The target in this talk was the bacterial enzyme NADPH-dependent 7-cyano-7-deazaguanine reductase, which works in the pathway that makes the modified tRNA base queuosine. The chain that was modelled, possibly one domain of the enzyme, reads: MSNKSAYEDLQKHVRSLKTPEIEVWKNQYPDKPYSVSIEIPEFTCICPKTGLPDFAFIKIEYAPDKCCIELKSFKMYTIFYRNIGIFNEHVINKILEDFVAACKPRWAKISGEFNPRGGIKTVVCREYKRK

The site on it mixed greasy and charged ground. Strands offered I46, G51, L52, P53 and F55. A helix offered K72, K75, M76, I79, R82 and N83. Loops added P41, E42 and T50 on one side and the stretch N115, P116, R117, G118 and G119 on the other. Everything that follows, structures and effects alike, was worked out by computer from modelled interfaces; nothing was tested at the bench.

The starting binder was a helical miniprotein of 82 residues: QKKEEQLELFAEMKAYLDSKSFRSTYQRLKKAASKKDRKLFRKYFRKAKRQIKKGPNASIKELAKTFRALNRVWVRMELQAQ

Co-folded model of the target and the binder:
């Protein structure tokens, strides 16, 4: 039995990981197309393989519909990951899915620019567009 | 071979600890943080730097423990700043 199996099992459940609530407030300009850019310049999660932290600059852009993201709750949501073992690709996808579920934007984009690990730099990007 | 990989990883960790982003975040958190947590933060920050300086003689597992402790203090300081 190896610790490798335990890390892989954690990743199988990443989409159902229980996370802090992302709060929202009512957008008073739902009839106006505009976008909001949110930057998390010091994002951290845990590398499942080594137990050492991974560091990233995260940027989210979105077009609000009925709701806007309450920033203090979103900051605490991102800080939750400081103690979470999660692959870079998975955490970026999880954040976008939770963000979209919370505020149901017209569209949203995320990029996570991770600091080099082992001489390799990873940038993970994903977009959401409402049908 | 393994020594070179560990040294590269440690240089990456050191670059993070010395970064402007890390430093500016700490300055923000320091304003609201308890005296106890500021002291613990400095303790673990210094410990991590000492472990990194040991280079190939350092333990990745021990460094990971130090970062987890630093992260626990960081989270408490973020809550205090809310």
């Amino acid at each position: 039995m190896s610790n490798k199996s335990a890390y892989e099992d954690l990743q199988k459940h990443v989409r159902s990981l229980k996370t802090p609530e992302i709060e929202v407030w009512k957008n008073q300009y739902p009839d106006k197309p505009y976008s909001v850019s949110i930057e998390i310049p010091e994002f951290t999660c845990i590398c499942p393989k080594t137990g050492l932290p991974d560091f990233a600059f995260i940027k989210i852009e979105y077009a609000p519909d009925k709701c806007c993201i309450e920033l203090k709750s979103f900051k605490m949501y991102t800080i939750f990951y400081r103690n979470i073992g999660i692959f870079n690709e998975h955490v970026i996808n999880k954040i976008l899915e939770d963000f979209v579920a919370a505020c149901k934007p017209r569209w949203a984009k995320i990029s996570g620019e991770f600091n080099p690990r082992g001489g390799i730099k990873t940038v993970v990007c994903r977009e959401y567009k409402r049908k | 071979q393994k020594k070179e990989e560990q040294l590269e990883l440690f240089a990456e960790m050191k670059a993070y600890l010395d970064s402007k982003s890390f430093r500016s975040t700490y300055q923000r958190l320091k304003k609201a943080a308890s005296k106890k947590d500021r002291k613990l933060f400095r303790k673990y920050f210094r410990k991590a730097k000492r472990q990194i300086k040991k280079g190939p003689n350092a333990s990745i597992k021990e460094l990971a423990k130090t970062f987890r402790a630093l992260n626990r203090v960081w989270v408490r300081m973020e809550l205090q700043a809310q």

Its helix 1 ran past the target's 115–119 loop, where binder E12 formed a salt bridge with R117, and on to F55 and E42. Its helix 4 set I60 and L63 against the target's L52, F67 against P53, and N71 and W74 against R82, with E78 in a salt bridge to K75 and L79 against M76. Each candidate was built on the running best at that point.

The first candidate carried three substitutions, T25V in helix 2 and N71V and W74A in helix 4. It scored far below the running best, and the start was kept. Binder N71 had hydrogen-bonded to the target's R82, side chain and backbone, and W74 had packed on E42 and R82. The new model settled on no trustworthy placement, so its contacts can't be read. Losing polar and aromatic groups beside R82 may have contributed, but the three changes can't be separated.

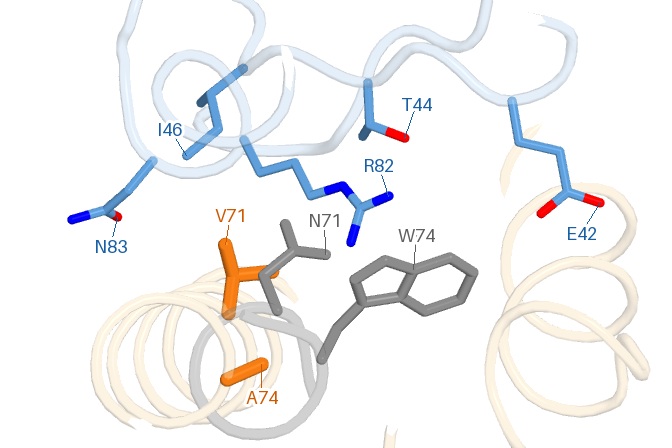
Binder substitutions N71V and W74A, with the old side chains in gray, the new ones in orange and the target's E42, T44, I46, R82 and N83 in blue. In every panel, a dashed line is a polar contact in that particular model; a bond that most other predictions lack is treated as absent in the text.

The second candidate combined Y16K in helix 1 with L63V and L79A in helix 4. Its predicted affinity was about level with the running best, which stayed in place. K16 lost the tyrosine's hydrogen bond to the target's E42 but still packed on F55. V63 kept the contact with L52, and A79 only grazed M76. Binder E12 picked up contacts with F55 and N115, which may have helped to offset the losses.

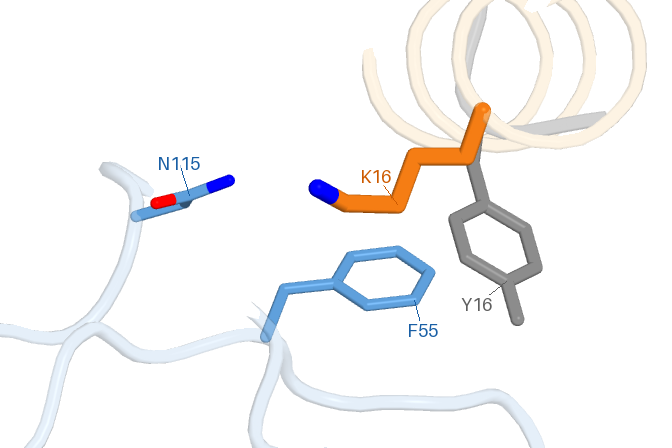
Binder substitution Y16K near the target's F55 and N115, with the old binder laid onto the new pose.

Next came E12W and M13I in helix 1, together with N71Y in helix 4. The combination was computed to be unfavorable, and the running best did not change. W12 kept contact with the target's P116 but gave up the salt bridge to R117 and the hydrogen bonds to the backbone of G118 and G119. I13 held P53 and lost F55. Y71 packed on T44, P53 and R82 without the asparagine's hydrogen bonds, and the whole pose shifted. An uncharged tryptophan can't replace glutamate's charge pairing with R117, which is one plausible contributor among three changes.

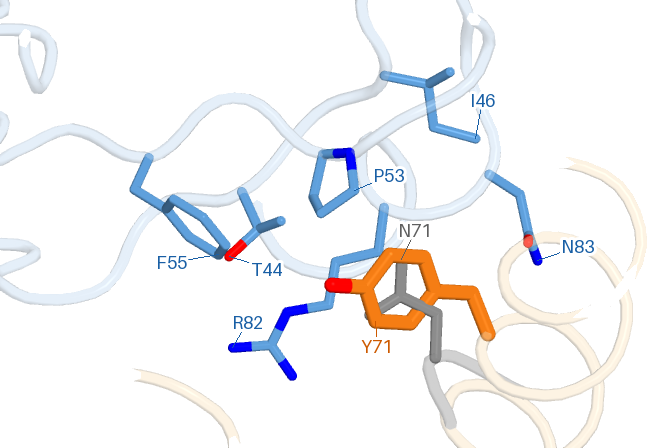
Binder substitution N71Y beside the target's T44, I46, P53, F55, R82 and N83.

The fourth candidate tested E12R in helix 1, R28K in helix 2 and L63G in helix 4. It scored below the running best and was set aside. R12 moved to the target's F55 and N115 and lost the salt bridge, as expected when a positive side chain replaces a negative one near R117. K28, like R28 before it, offered only positive charge near K75, and it made no steady contact. G63 had no side chain to hold L52. Which change cost most is unknown.

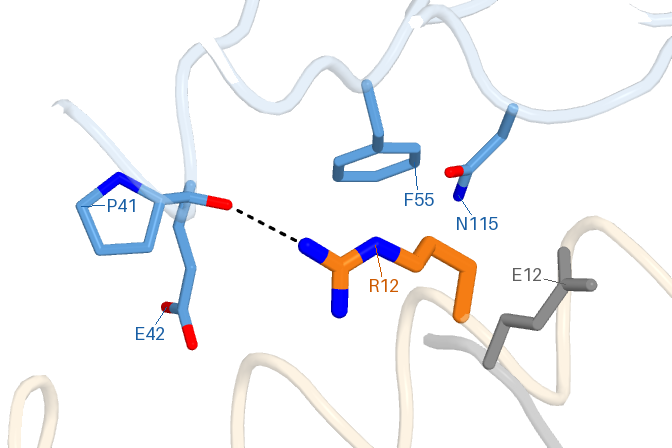
Binder substitution E12R near the target's P41, E42, F55 and N115, with the old binder laid onto the new pose.

Then a single substitution, Y16V in helix 1. The predicted affinity was essentially unchanged, and the start remained the running best. V16 still packed on the target's F55 but had no hydroxyl with which to hydrogen-bond E42. Binder T25, in helix 2, gained a hydrogen bond to that same E42, which may be why the loss cost so little.

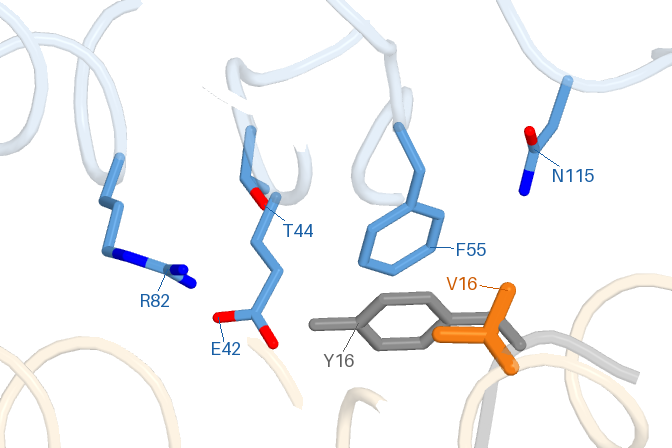
Binder substitution Y16V with the target's E42, T44, F55, R82 and N115.

Another single substitution followed, E78V in helix 4. It scored level with the running best, so nothing was carried forward. E78 had paired its negative charge with the target's K75 and packed on I79. V78 gave up the salt bridge and packed on both M76 and I79. Greasy contact probably stood in for the lost charge pair, and the binder's S21 and F22 also gained hydrogen bonds to E42.

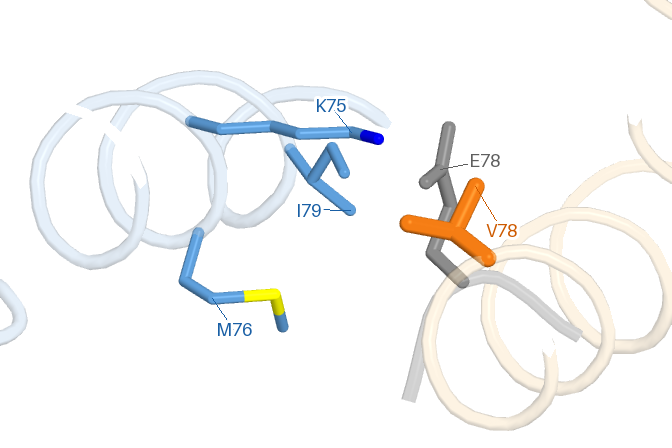
Binder substitution E78V beside the target's K75, M76 and I79.

The seventh candidate changed one helix 4 residue, L63S. It was computed to be strongly unfavorable, and the running best stood. L63 had packed on the target's L52; with serine there, the model found no placement it could trust. Serine is small and polar, a poor partner for a leucine, and this time no other substitution shared the blame.

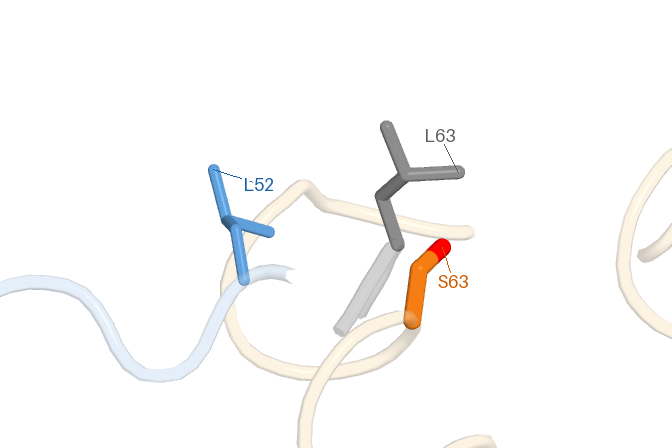
Binder substitution L63S facing the target's L52.

The eighth candidate joined L9D and E12Q in helix 1 with S21R in helix 2. Its predicted affinity was higher, and it became the new running best. D9 took over the salt bridge with the target's R117 and hydrogen-bonded to the backbone of G118, while Q12 made only light contact with N115 and P116. R21 packed on P41 and E42, where S21 had made little contact. The negative charge facing R117 had in effect moved from position 12 to position 9, and an arginine now sat beside the acidic E42. Both are reasonable explanations, but the three changes arrived together and can't be ranked.

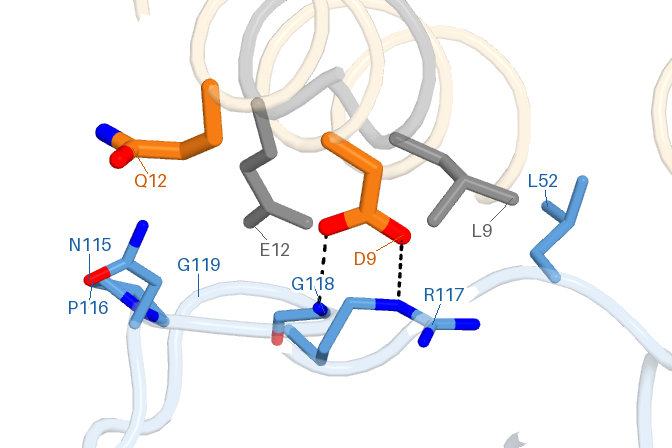
Binder substitutions L9D and E12Q around the target's L52, N115, P116, R117, G118 and G119.

On that new background came L79K, near the end of helix 4. It scored about the same as the running best, which was retained. L79 had packed on the target's M76, and K79 only grazed it. The contact appears to have carried little weight in the prediction.

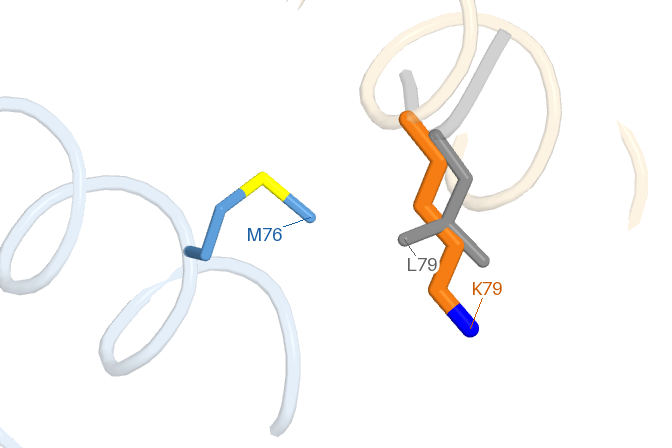
Binder substitution L79K near the target's M76.

The same position was then given an aromatic ring, L79F. Again the computed effect was neutral, and the running best was unchanged. F79 kept its packing on the target's M76, while binder R68, elsewhere on helix 4, lost a hydrogen bond to Y7. A larger greasy side chain brought no visible advantage here.

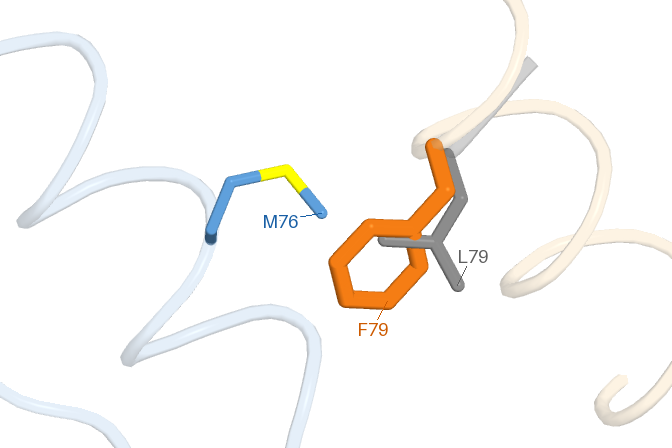
Binder substitution L79F against the target's M76.

The next candidate made three substitutions in helix 4: K61E, R68E and N71R. It scored far below the running best and was dropped. Beforehand, binder K61 had packed on the target's M1, R68 had hydrogen-bonded to Y7, and N71 had hydrogen-bonded to the backbone of R82. No confident placement survived. R71 would put positive charge next to the target's R82, a likely source of repulsion, though the other two changes may matter as much.

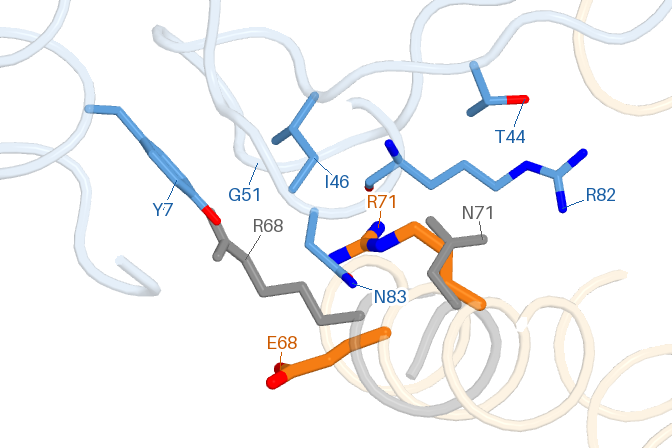
Binder substitutions N71R and R68E with the target's Y7, T44, I46, G51, R82 and N83.

W74N, also in helix 4, was tried alone. Predicted affinity held steady, and the running best stayed. W74 had packed on the target's R82; N74 still did, and added a hydrogen bond to it. Binder E78 gained a salt bridge with R82 too, while Y16 lost its hydrogen bond there. A polar side chain evidently could serve beside this arginine as well as an aromatic one.

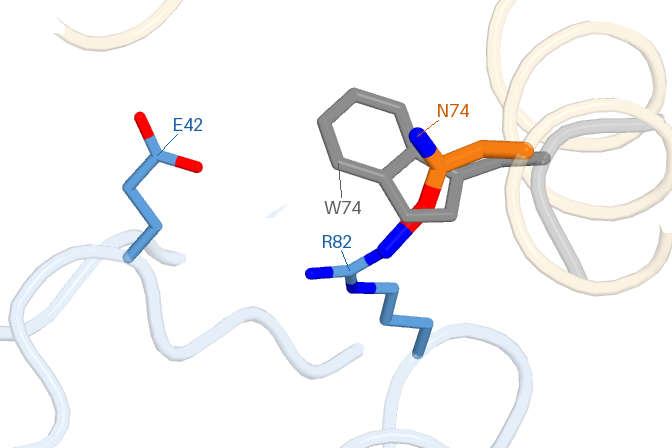
Binder substitution W74N with the target's E42 and R82.

I60V, a small trim in helix 4, came next. It scored on a par with the running best, which was kept. Both side chains packed on the target's L52. Valine is only slightly smaller than isoleucine and just as greasy, so a neutral result is unsurprising.

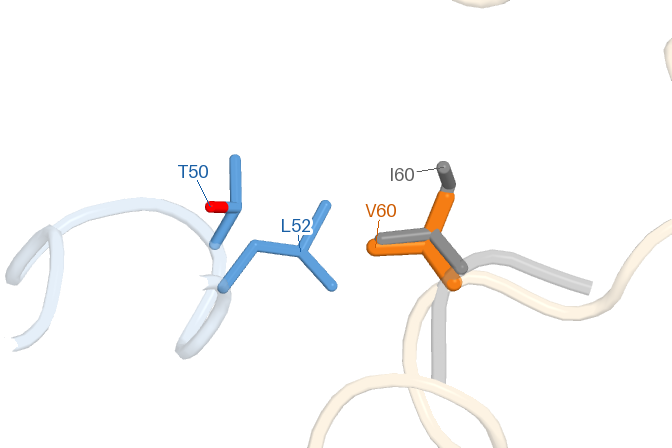
Binder substitution I60V beside the target's T50 and L52.

Helix 1 was revisited with Q12L. The change was computed to be neither favorable nor unfavorable, and Q12 remained. L12 packed on the target's F55, N115 and R117, far more than Q12 had touched. Meanwhile D9 lost its packing on R117 and its hydrogen bond to the backbone of G118, though E8 gained one to that same backbone. The gains and losses may simply have balanced.

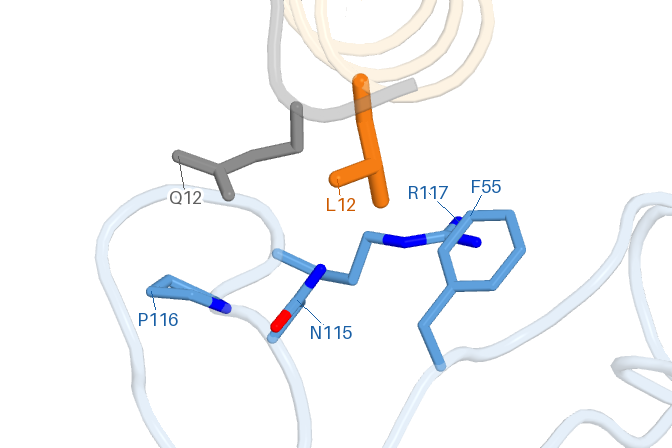
Binder substitution Q12L around the target's F55, N115, P116 and R117.

The following candidate paired R21P and F22L in helix 2 with R68V in helix 4. Its predicted affinity was lower, and the running best held. P21 lost most of arginine's packing on the target's P41 and E42. L22 no longer made the backbone hydrogen bond to E42 that F22 had made. V68 dropped the hydrogen bond to Y7, and N71 lost its own to the backbone of R82. Proline can't offer E42 a positive charge, but the shared result doesn't show how much that mattered.

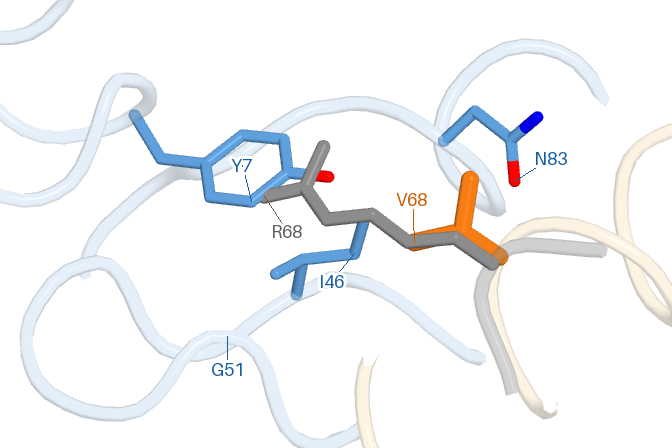
Binder substitution R68V near the target's Y7, I46, G51 and N83.

Then came E5Q and M13A in helix 1 with Q82M at the binder's end. The trio scored below the running best and was not adopted. Q5 lost contact with the target's G118, and A13 lost contact with L52, while M82 packed on M76 just as Q82 had. D9 also lost its packing on R117 and its hydrogen bond to the backbone of G118. Alanine is probably too short to replace methionine's greasy reach, though E5Q can't be ruled out as a cause.

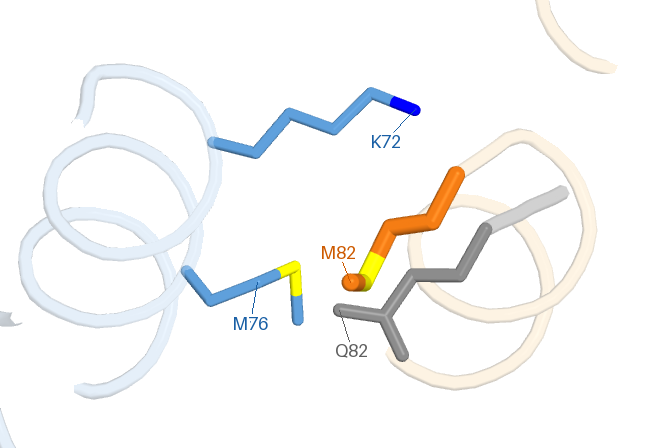
Binder substitution Q82M near the target's K72 and M76.

A single substitution in the middle of helix 4 followed, F67W. It scored far above the running best and replaced it. F67 had packed on the target's P53; W67 packed on both P53 and F55. Around it, E8 gained packing on R117 and a hydrogen bond to the backbone of G118, while D9, T25 and R68 each lost a hydrogen bond. The larger aromatic surface suits a proline and a phenylalanine, and since nothing else was changed, the computed gain belongs to this substitution.

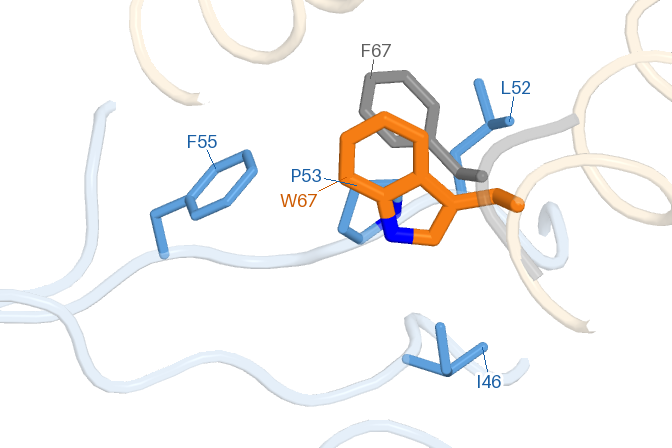
Binder substitution F67W against the target's I46, L52, P53 and F55.

E78V was then repeated on this improved background. Once more it scored about even with the running best, and E78 stayed. V78 gave up the salt bridge with the target's K75 but kept the packing on M76 and I79, and binder M13 gained contact with F55. As before, charge pairing and greasy packing looked interchangeable here.

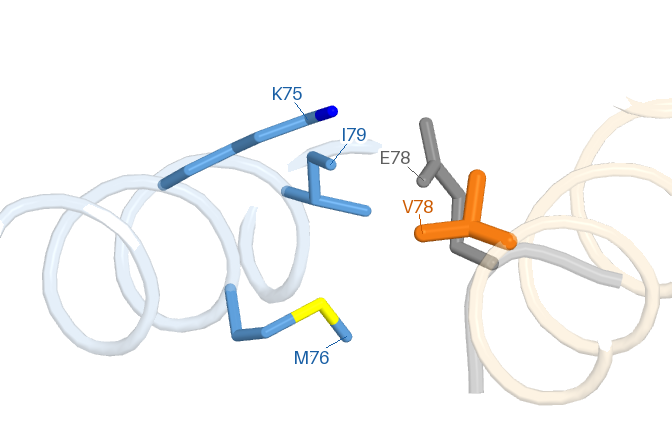
Binder substitution E78V with the target's K75, M76 and I79, on the background that carries W67.

The next candidate combined R21Q in helix 2 with I60P and L79R in helix 4. Predicted affinity was again about the same, and the running best was not replaced. Q21 kept arginine's packing on the target's P41 and E42. P60 and R79 only grazed L52 and M76, while M13 gained contact with F55. The contacts don't fully explain why weaker packing at two positions cost so little.

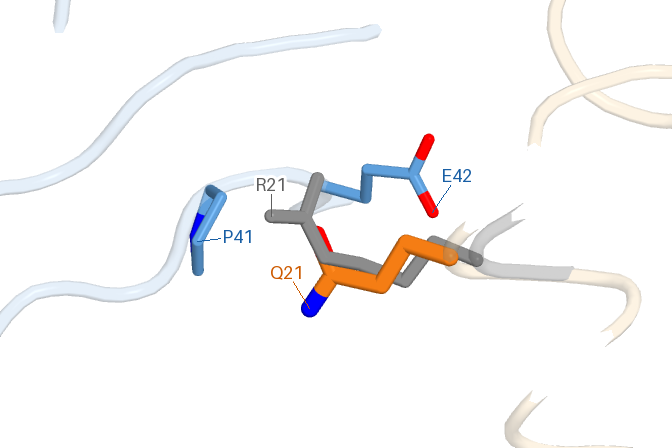
Binder substitution R21Q beside the target's P41 and E42.

That was the last candidate. The overall best was the one that introduced F67W, which also carried L9D, E12Q and S21R from the earlier gain. It was predicted to bind far better than the start, with a confidently modelled interface. Its sequence reads: QKKEEQLEDFAQMKAYLDSKRFRSTYQRLKKAASKKDRKLFRKYFRKAKRQIKKGPNASIKELAKTWRALNRVWVRMELQAQ

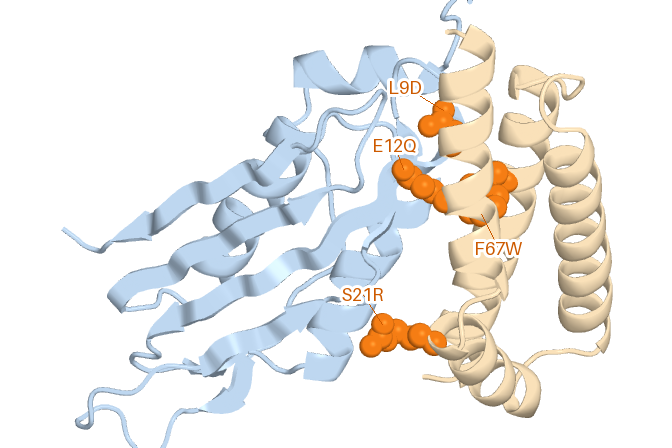
The whole final complex, with the target in pale blue, the binder in pale orange and the side chains that differ from the start as orange spheres.

What, then, did the predictions favor for this target? Above all, a large aromatic side chain at binder position 67, where tryptophan covered P53 and F55. Next, a greasy, branched side chain at 63 against L52: valine was tolerated in a combination, serine alone was ruinous, and glycine appeared in a losing set. Near R117 and G118, they favored a negative charge on helix 1. Aspartate at 9 with glutamine at 12 did well, though only alongside S21R, and tryptophan or arginine at 12 appeared only in losing sets.

Asparagine at 71 is worth keeping for its hydrogen bonds to R82. Valine, tyrosine and arginine there all came in losing combinations, so the case is suggestive, not isolated. Methionine at 13 has similar support, since isoleucine and alanine both appeared in losing sets. At 21, arginine or glutamine could pack by P41 and E42, while proline is best avoided, with the same caution.

Other positions were forgiving. Position 79 accepted every side chain tried, 78 took glutamate or valine, 16 tolerated the loss of its tyrosine, 60 accepted valine, and 74 accepted asparagine. Effort is better spent on the greasy center around L52, P53 and F55, and on matching charge at R117, than on the edge near M76.